The starting design was a 112-residue nanobody directed at CueR, an HTH-type transcriptional regulator from Vibrionales. Residues are numbered sequentially along each chain, without an antibody numbering scheme.

Target sequence: MNIGAIAKLTGLSSKSIRMYEEKGIISPPLRSDAGYREYGQKHIVELNLVSRAKNAGFSLQECKEFVQLAQNPNRKSSEVKEKTKEKLAEIEQKLAHLHEIKKQLEGWVSSCPGNSDSHCPIIEELTK

Starting nanobody: EVQLVESGGGLVQAGGSLRLSCVASGITLKGQALAWYRQPPGNERDWVATILNDNSVEADSVKGRFTVSRDNAKNTLYLQMNSLEPEDTATYYCWDPLREIWGQGTLVTVSS

Here is the predicted structure of the unmutated complex.
Amino acid sequence: MNIGAIAKLTGLSSKSIRMYEEKGIISPPLRSDAGYREYGQKHIVELNLVSRAKNAGFSLQECKEFVQLAQNPNRKSSEVKEKTKEKLAEIEQKLAHLHEIKKQLEGWVSSCPGNSDSHCPIIEELTK
Amino acid sequence: EVQLVESGGGLVQAGGSLRLSCVASGITLKGQALAWYRQPPGNERDWVATILNDNSVEADSVKGRFTVSRDNAKNTLYLQMNSLEPEDTATYYCWDPLREIWGQGTLVTVSS
């Protein structure tokens, strides 16, 4: 399939797919007789992996490492597990921080009268 | 153990419709790329369609006539085949590209 078809299928932009090829994150496609990139089922698996890893918060370098592990028949599941546990810990710290921000905003919203008066505890808190 | 089992094949007249099913066991199909292939008698397997999430791509020869879908609750891949022609006669297979697993196939025969 051509780059337009695999971009539609994976939900990735054609620009991102070309960048992943250039950075060695995915296997290079074959070329058609006209010189266009030609993608197969292997590329669908690789690009889906990259898309899902990026959505889980992994960097492009980490995505490249996951693709390499997926291609390696001698890979160890412990390597994949350890990378995933590190990311999980990062995500849990971010969730705790976002929860604290949410509580602060809720408190500010409840303390502001929300009328035409210029006095607002939110502004006072931000300017102290 | 991972298995893919196709069903719904049979004999149909040209212009007719069939719906093929592929039931997966031992894996969850949600979030996976899944494909349909077909093997005409005496020929190699040809790609028919692939689905990933809410997106699909079909081969030009079946575009507008075949629709691929899945039901995550039933762990089942579907191929709705409309406006069937004799050249659609083939054994139809579902394919998991991640695990490189084929189903056993289901025969579709389209009579003129």
């Amino acid at each position: 399939m051509n780059i337009g078809a695999i971009a539609k299928l994976t939900g990735l932009s054609s620009k991102s797919i070309r960048m992943y090829e250039e950075k060695g994150i995915i296997s290079p496609p074959l070329r058609s007789d006209a010189g266009y990139r030609e993608y197969g089922q292997k590329h669908i698996v690789e690009l889906n992996l990259v898309s899902r890893a990026k959505n889980a918060g992994f960097s492009l370098q980490e995505c490249k490492e996951f693709v390499q592990l997926a291609q390696n028949p001698n890979r160890k599941s412990s390597e994949v597990k350890e990378k995933t546990k590190e990311k999980l810990a990062e995500i849990e710290q971010k969730l705790a921080h976002l929860h604290e921000i949410k509580k602060q905003l809720e408190g500010w919203v409840s303390s502001c009268p929300g009328n035409s008066d210029s006095h607002c505890p939110i502004i006072e808190e931000l300017t102290k | 153990e991972v298995q893919l089992v196709e069903s719904g094949g049979g004999l149909v007249q040209a212009g007719g419709s069939l719906r093929l099913s592929c039931v997966a066991s031992g894996i969850t199909l949600k979030g996976q790329a899944l494909a349909w292939y077909r093997q005409p008698p005496g020929n190699e397997r040809d790609w028919v369609a692939t689905i990933l999430n809410d997106n699909s791509v079909e081969a030009d020869s079946v575009k507008g006539r075949f629709t691929v879908s899945r039901d995550n609750a039933k762990n089942t891949l579907y191929l709705q085949m409309n406006s069937l022609e004799p050249e659609d006669t083939a054994t139809y297979y579902c394919w998991d590209p991640l695990r490189e697993i084929w189903g056993q196939g289901t025969l579709v025969t389209v009579s003129s």

All structures were computer models, and every effect on binding was predicted from them rather than measured.

The nanobody sat on a largely helical surface of CueR. In CDR2, Thr50, Leu52, Asn55 and Val57 gathered around target Leu9. Leu52 also reached target Thr10 and Asn48, Val57 met target Ala5, and Asn55 hydrogen-bonded to the backbone of target Lys8. In CDR1, the backbone of Gly31 hydrogen-bonded to target Asn48 and Arg52. In CDR3, Pro97 rested against target Gln41 and Leu98 against target Val45.

Each variant was built on the baseline, the best design up to that point. Its replacements were dropped unless noted as carried forward.

## Variant 1

Ile51Phe and Leu52Ile in CDR2 were combined with Leu98Tyr in CDR3. Ile51 had grazed target Leu9, Leu52 had lain against target Leu9, Thr10 and Asn48, and Leu98 had met target Val45.

Against the baseline, this variant likely lost on binding. It had no reliable modelled pose. The added aromatic bulk or the shifted branch point at position 52 may have spoiled the fit, but the effects could not be separated.

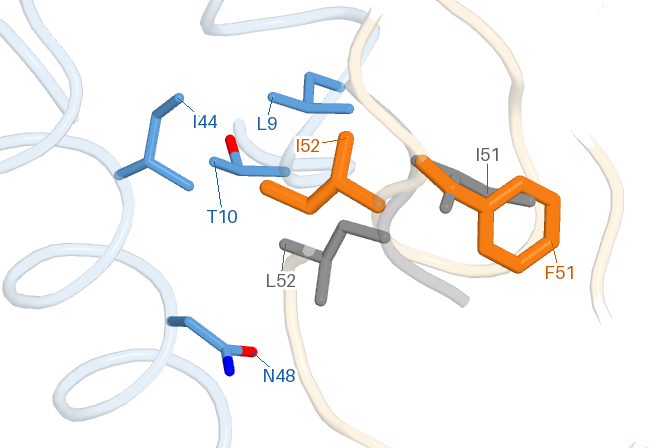
Leu52Ile and Ile51Phe are overlaid on the earlier pose, with old side chains gray, new ones orange, and target Leu9, Thr10, Ile44 and Asn48 blue. In every panel, a dashed line is a polar contact in that particular model; only those that persist from model to model count as bonds in the text.

## Variant 2

Ile51Leu came with Pro97Leu and Leu98Val. Ile51 had brushed target Leu9, while the CDR3 pair had covered target Gln41 and Val45.

Following these replacements, the complex showed impaired predicted binding, and its arrangement was uncertain. All the new residues were hydrophobic, so keeping that character was apparently not enough. Removing proline may have loosened the loop, and valine has less reach than leucine.

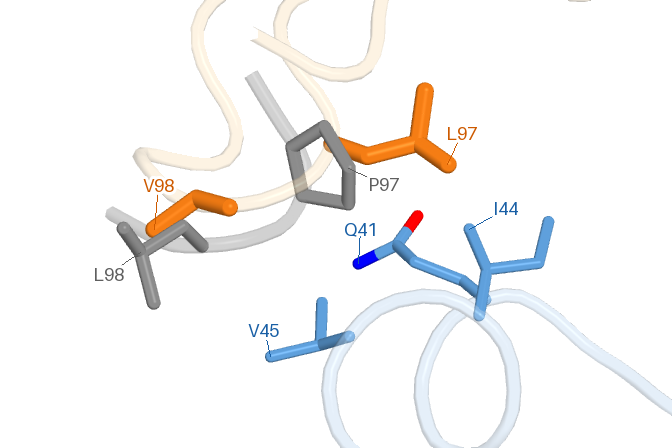
Pro97Leu and Leu98Val are shown with target Gln41, Ile44 and Val45.

## Variant 3

This variant combined Thr50Val, Ser56Leu and Leu98Ser. Thr50 had leaned on target Leu9, Ser56 had skimmed target Lys8 and Leu9, and Leu98 had contacted target Val45.

After these replacements, predicted affinity was lower. No dependable pose emerged. Valine keeps threonine's shape but lacks its hydroxyl, and serine offers little surface to target Val45, so either could have contributed.

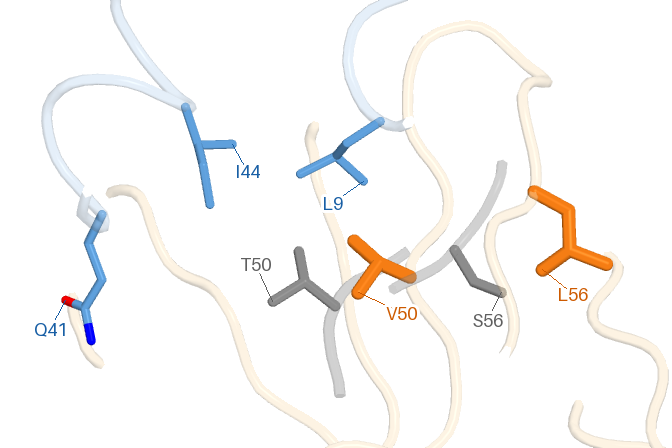
Thr50Val and Ser56Leu appear beside target Leu9, Gln41 and Ile44.

## Variant 4

Ala33Gln and Ala35His in CDR1 accompanied Thr50Leu. Ala33 had only grazed target Ile44, Ala35 had no consistent contact, and Thr50 had rested on target Leu9.

Swapping these in left the nanobody a weaker predicted binder, with no trustworthy placement on the target. Every replacement enlarged a small side chain, which made crowding a plausible cause.

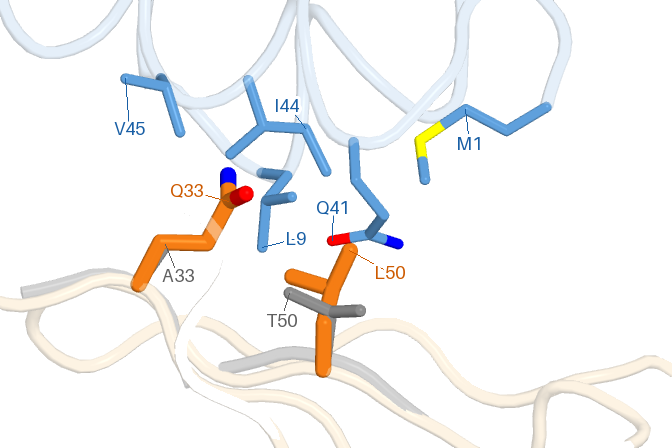
Thr50Leu and Ala33Gln are overlaid on the earlier pose, near target Met1, Leu9, Gln41, Ile44 and Val45.

## Variant 5

Ala35Val was tested alone, at a CDR1 position that had made no lasting contact with the target.

The prediction was essentially no change in binding. Val35 just reached target Gln41, while the binder's Asn55 gained contact with target Lys8 and a hydrogen bond to the backbone of target Leu9. There seemed to be room for a slightly larger residue, but little to gain from it.

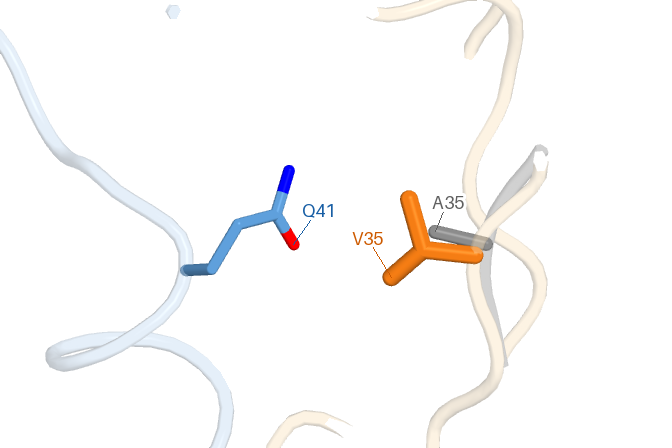
Ala35Val is shown with target Gln41.

## Variant 6

Leu34Met, Ser56Tyr and Leu98Gln altered each of the CDRs. Leu34 had no regular target contact, Ser56 had lightly touched target Lys8 and Leu9, and Leu98 had sat against target Val45.

The predicted effect on affinity was beneficial, and all three were carried forward. Met34 stayed away from the target, Tyr56 remained peripheral, and Gln98 still met target Val45. These contacts did not explain the gain. Glutamine may suit a partly exposed site, since its methylenes can touch valine while its amide faces water.

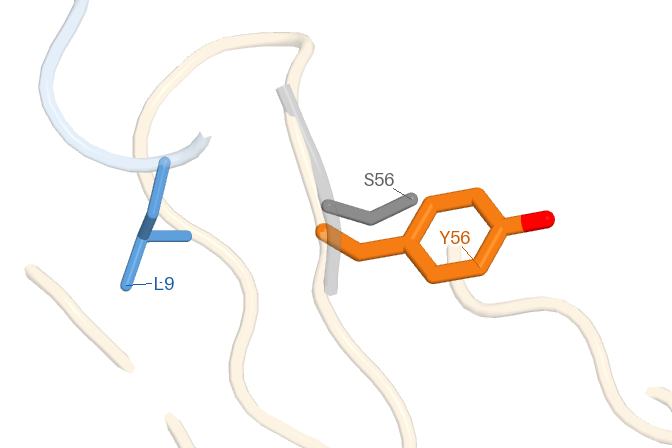
Ser56Tyr is shown with target Leu9.

## Variant 7

Trp95Ser, Pro97Phe and Glu100Gln all lay in CDR3. In the new baseline, Pro97 had rested on target Val45, while Trp95 and Glu100 had no stable target contacts.

Against the baseline, the combination likely lost on binding. Phe97 made a backbone hydrogen bond to target Gln41, and Ser95 and Gln100 stayed out of contact. The binder's Gly31 lost its hydrogen bonds to target Asn48 and Arg52, and framework Trp47 lost a contact with target Met1. The altered loop may have shifted the nanobody at the expense of its CDR1 anchor.

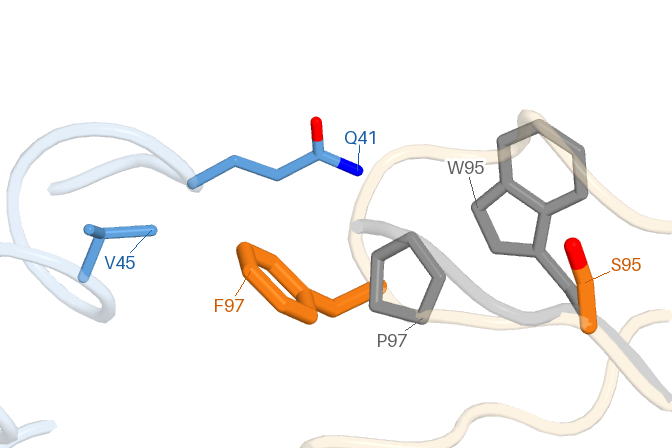
Pro97Phe and Trp95Ser are shown near target Gln41 and Val45, with the old binder overlaid on the new pose.

## Variant 8

Gln98Tyr replaced the CDR3 side chain that had lain against target Val45.

Following this replacement, the complex showed impaired predicted binding and had no well-defined pose. Tyrosine had also been present here in variant 1, but this time it was the only change. A site that accepted leucine and glutamine probably could not accommodate a large, rigid ring.

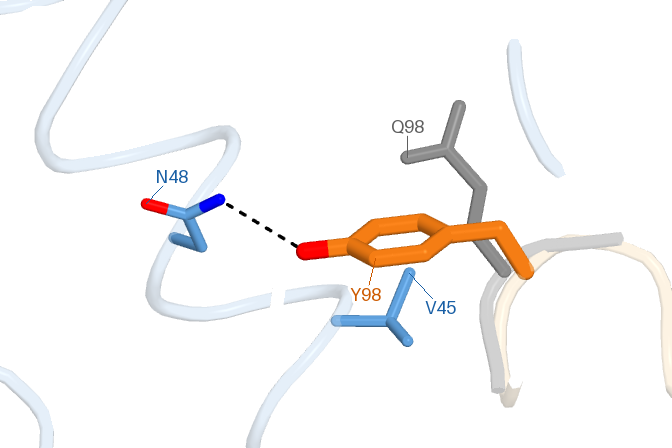
Gln98Tyr appears beside target Val45 and Asn48.

## Variant 9

Thr50Ile changed a CDR2 residue that, in this baseline, had both touched target Leu9 and hydrogen-bonded to target Gln41.

After Thr50Ile, predicted affinity was much lower, and the nanobody could not be placed with confidence. Isoleucine removes the hydroxyl and adds bulk. Together with the earlier valine and leucine variants, this suggested that a small polar residue suited the space between target Leu9 and Gln41.

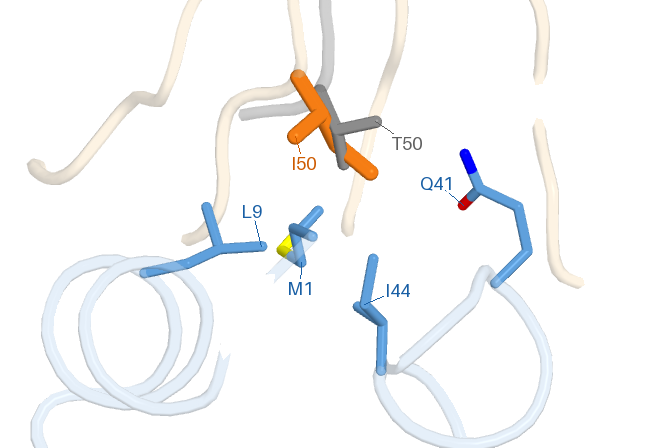
Thr50Ile is shown among target Met1, Leu9, Gln41 and Ile44.

## Variant 10

Leu52Phe, Asn55Tyr and Tyr56Asn reworked CDR2. Leu52 had contacted target Leu9, Thr10 and Asn48. Asn55 had met target Leu9 and bonded to the backbone of target Lys8, while Tyr56 had only skimmed those two residues.

Swapping these in left a far weaker predicted binder without a credible pose. New rings at two closely fitted positions may have crowded the surface around target Leu9, although the loss of Tyr56 could also have mattered.

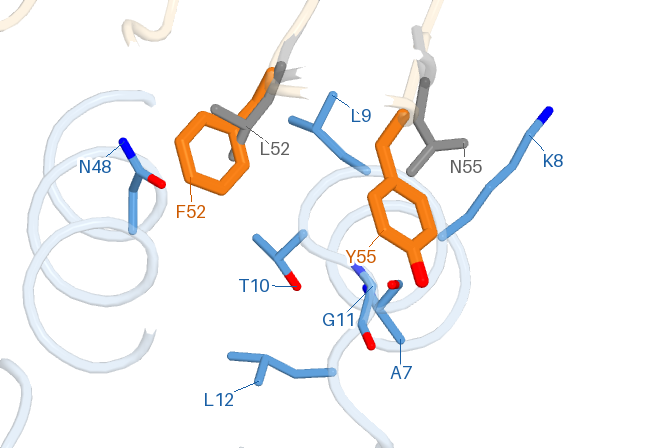
Leu52Phe and Asn55Tyr are overlaid on the earlier pose, beside target Ala7 through Leu12 and Asn48.

## Variant 11

Val57Ala shortened a CDR2 side chain that had covered target Ala5 and Leu9.

The prediction was a worse binder. Ala57 still met target Ala5 but no longer reached target Leu9, and the binder's Asn55 lost its hydrogen bond to target Lys8. Binder Glu58 gained a salt bridge to that lysine, and Pro97 gained contact with target Gln41. These gains apparently could not offset the losses, which suggested that valine's hydrophobic cover of target Leu9 mattered.

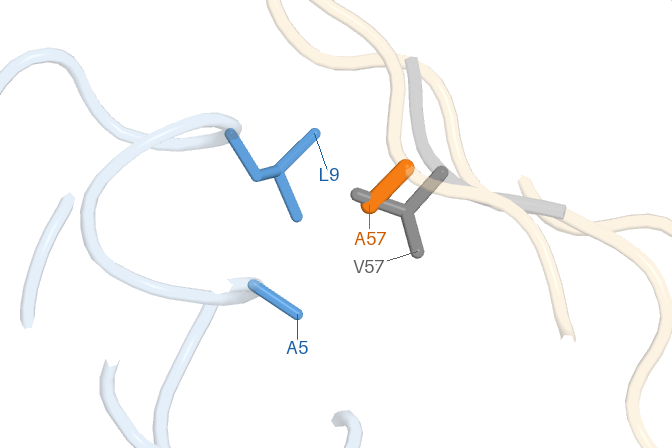
Val57Ala is shown with target Ala5 and Leu9.

## Variant 12

Gln32Tyr and Ala33Pro in CDR1 were combined with Pro97Phe and Glu100Gln. Gln32 had brushed target Asn48 and Arg52, and Ala33 had brushed target Ile44 and Asn48. Pro97 had met target Val45, and Glu100 had no persistent contact.

The predicted effect on affinity was beneficial, and all four were carried forward. Pro33 settled against target Ile44, and Phe97 spread across target Gln41, Ile44 and Val45. Tyr32 remained marginal and Gln100 stayed out of contact. Framework Tyr37 gained a hydrogen bond to target Gln41, while Thr50 lost its own and Trp47 left target Met1.

The two rings probably covered the hydrophobic patch at target Ile44 and Val45 more fully. Unlike in variant 7, which also contained Phe97, the Gly31 hydrogen bonds survived.

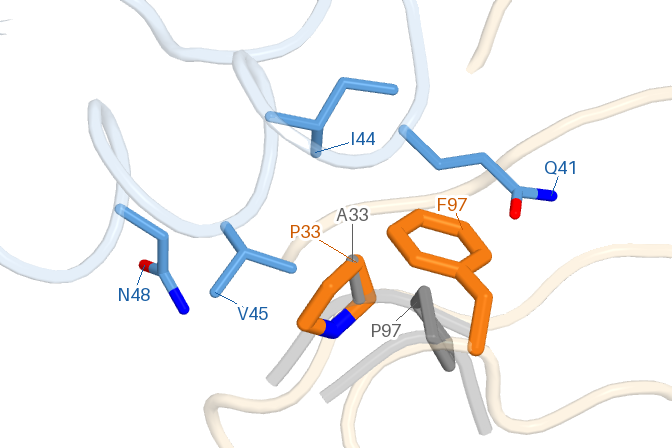
Pro97Phe and Ala33Pro appear with target Gln41, Ile44, Val45 and Asn48.

## Variant 13

Pro33Ala, Phe97Pro and Gln98Leu restored three starting residues. Pro33 had contacted target Ile44, Phe97 had spanned target Gln41, Ile44 and Val45, and Gln98 had met target Val45.

Against the baseline, this variant likely lost on binding by a wide margin. Ala33 only grazed target Ile44, Pro97 met just target Gln41, and Leu98 kept target Val45. The binder's Thr50 regained its bond to target Gln41 as Tyr37 lost its own, and Trp47 returned to target Met1. Uncovering target Ile44 was a likely cost, though no single reversal could be blamed.

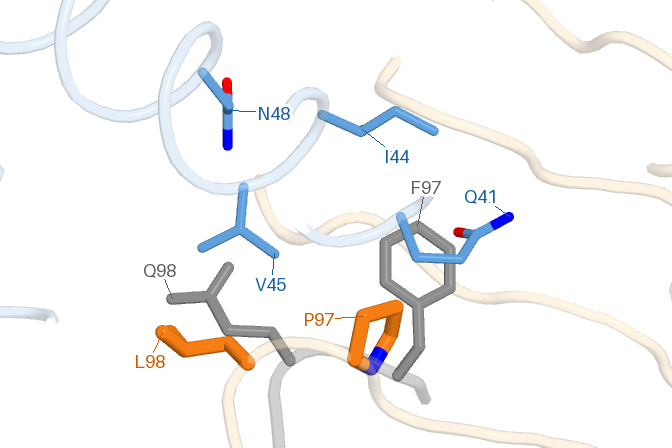
Phe97Pro and Gln98Leu are shown with target Gln41, Ile44, Val45 and Asn48.

## Variant 14

Trp95Ser was tested alone. In this baseline, the tryptophan at the base of CDR3 had lightly touched target Gln41.

Following Trp95Ser, the complex showed improved predicted binding, and the replacement was carried forward. Ser95 made no steady contact, and the binder's Val57 additionally reached target Lys8. The benefit was probably indirect, perhaps through extra room for neighbouring side chains. This design differed from variant 7 only in having Tyr32 and Pro33, so that pair appeared to make the same CDR3 workable.

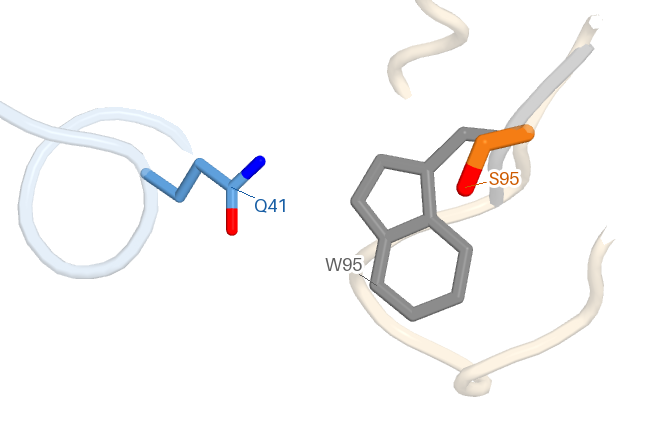
Trp95Ser is shown with target Gln41.

## Variant 15

Gly31Arg added a side chain to the CDR1 residue whose backbone had hydrogen-bonded to target Asn48 and Arg52.

After Gly31Arg, predicted affinity was much lower. The backbone bonds disappeared, and Arg31 placed its positive charge near target Arg52, although binder Trp47 regained target Met1. Charge repulsion probably compounded the loss of the close approach that glycine allowed.

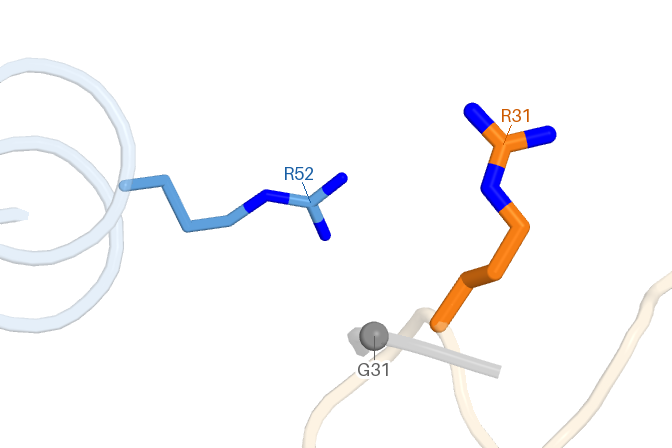
Gly31Arg appears beside target Arg52.

## Variant 16

This variant combined Gly31Gln, Thr50Trp, Ile51Tyr and Phe97Met. Gly31 had bonded to target Asn48 and Arg52, Thr50 had rested on target Leu9, and Ile51 had grazed it. Phe97 had covered target Gln41, Ile44 and Val45.

Swapping these in left a far weaker predicted binder. Gln31 only brushed its former partners, and Tyr51 stayed peripheral. Trp50 met target Met1, Gly40 and Ile44 instead of Leu9. Met97 kept target Ile44 and Gln41, adding a backbone hydrogen bond to the latter, but lost target Val45. The binder's Pro33 left target Ile44, and Asn55 replaced Val57 against target Lys8.

Tryptophan may have displaced its neighbours. The Gly31 bonds were also lost with an uncharged replacement, consistent with a need for glycine itself.

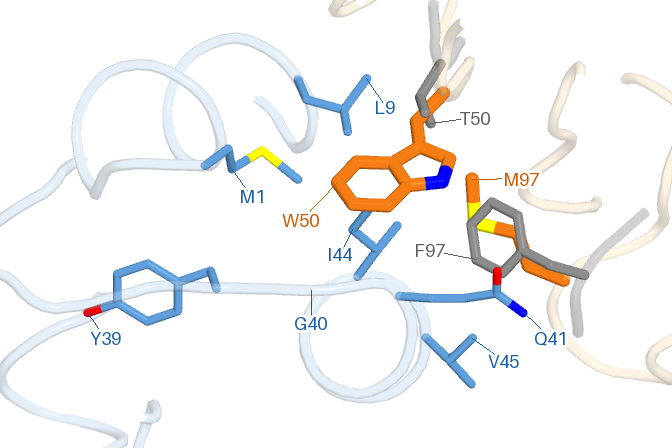
Thr50Trp and Phe97Met are shown among target Met1, Leu9, Tyr39, Gly40, Gln41, Ile44 and Val45.

## The resulting design

Variant 14 was the best overall, carrying Gln32Tyr, Ala33Pro, Leu34Met, Ser56Tyr, Trp95Ser, Pro97Phe, Leu98Gln and Glu100Gln. It was predicted to bind far better than the starting design, with moderate confidence in the modelled interface.

Final nanobody: EVQLVESGGGLVQAGGSLRLSCVASGITLKGYPMAWYRQPPGNERDWVATILNDNYVEADSVKGRFTVSRDNAKNTLYLQMNSLEPEDTATYYCSDFQRQIWGQGTLVTVSS

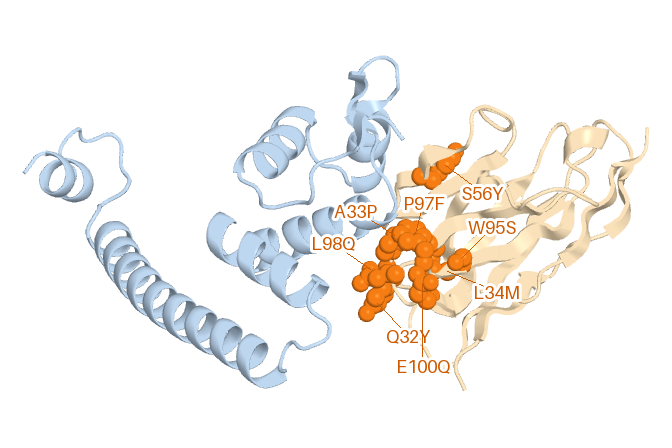
The whole final complex is shown with the target pale blue, the binder pale orange, and side chains that differ from the start as orange spheres.

## What the target wanted

The predictions favored a binder that covered two hydrophobic patches and kept a polar anchor. Around target Leu9, they favored a small, polar Thr50, aliphatic Leu52 and Val57, and a compact Asn55. Over target Ile44 and Val45, they favored the rings of Pro33 and Phe97 beside a flexible Gln98, with Tyr37 hydrogen-bonding to target Gln41. Gly31 supplied the anchor through its backbone bonds to target Asn48 and Arg52. A small serine at position 95 helped once Tyr32, Pro33 and Phe97 were in place.

The clearest things to avoid were positive charge near target Arg52, a larger hydrophobic residue at binder position 50, tyrosine at 98 and shortening Val57. Added aromatic bulk at binder positions 50 to 52 and 55 was also disfavored, though it was only tested in combinations.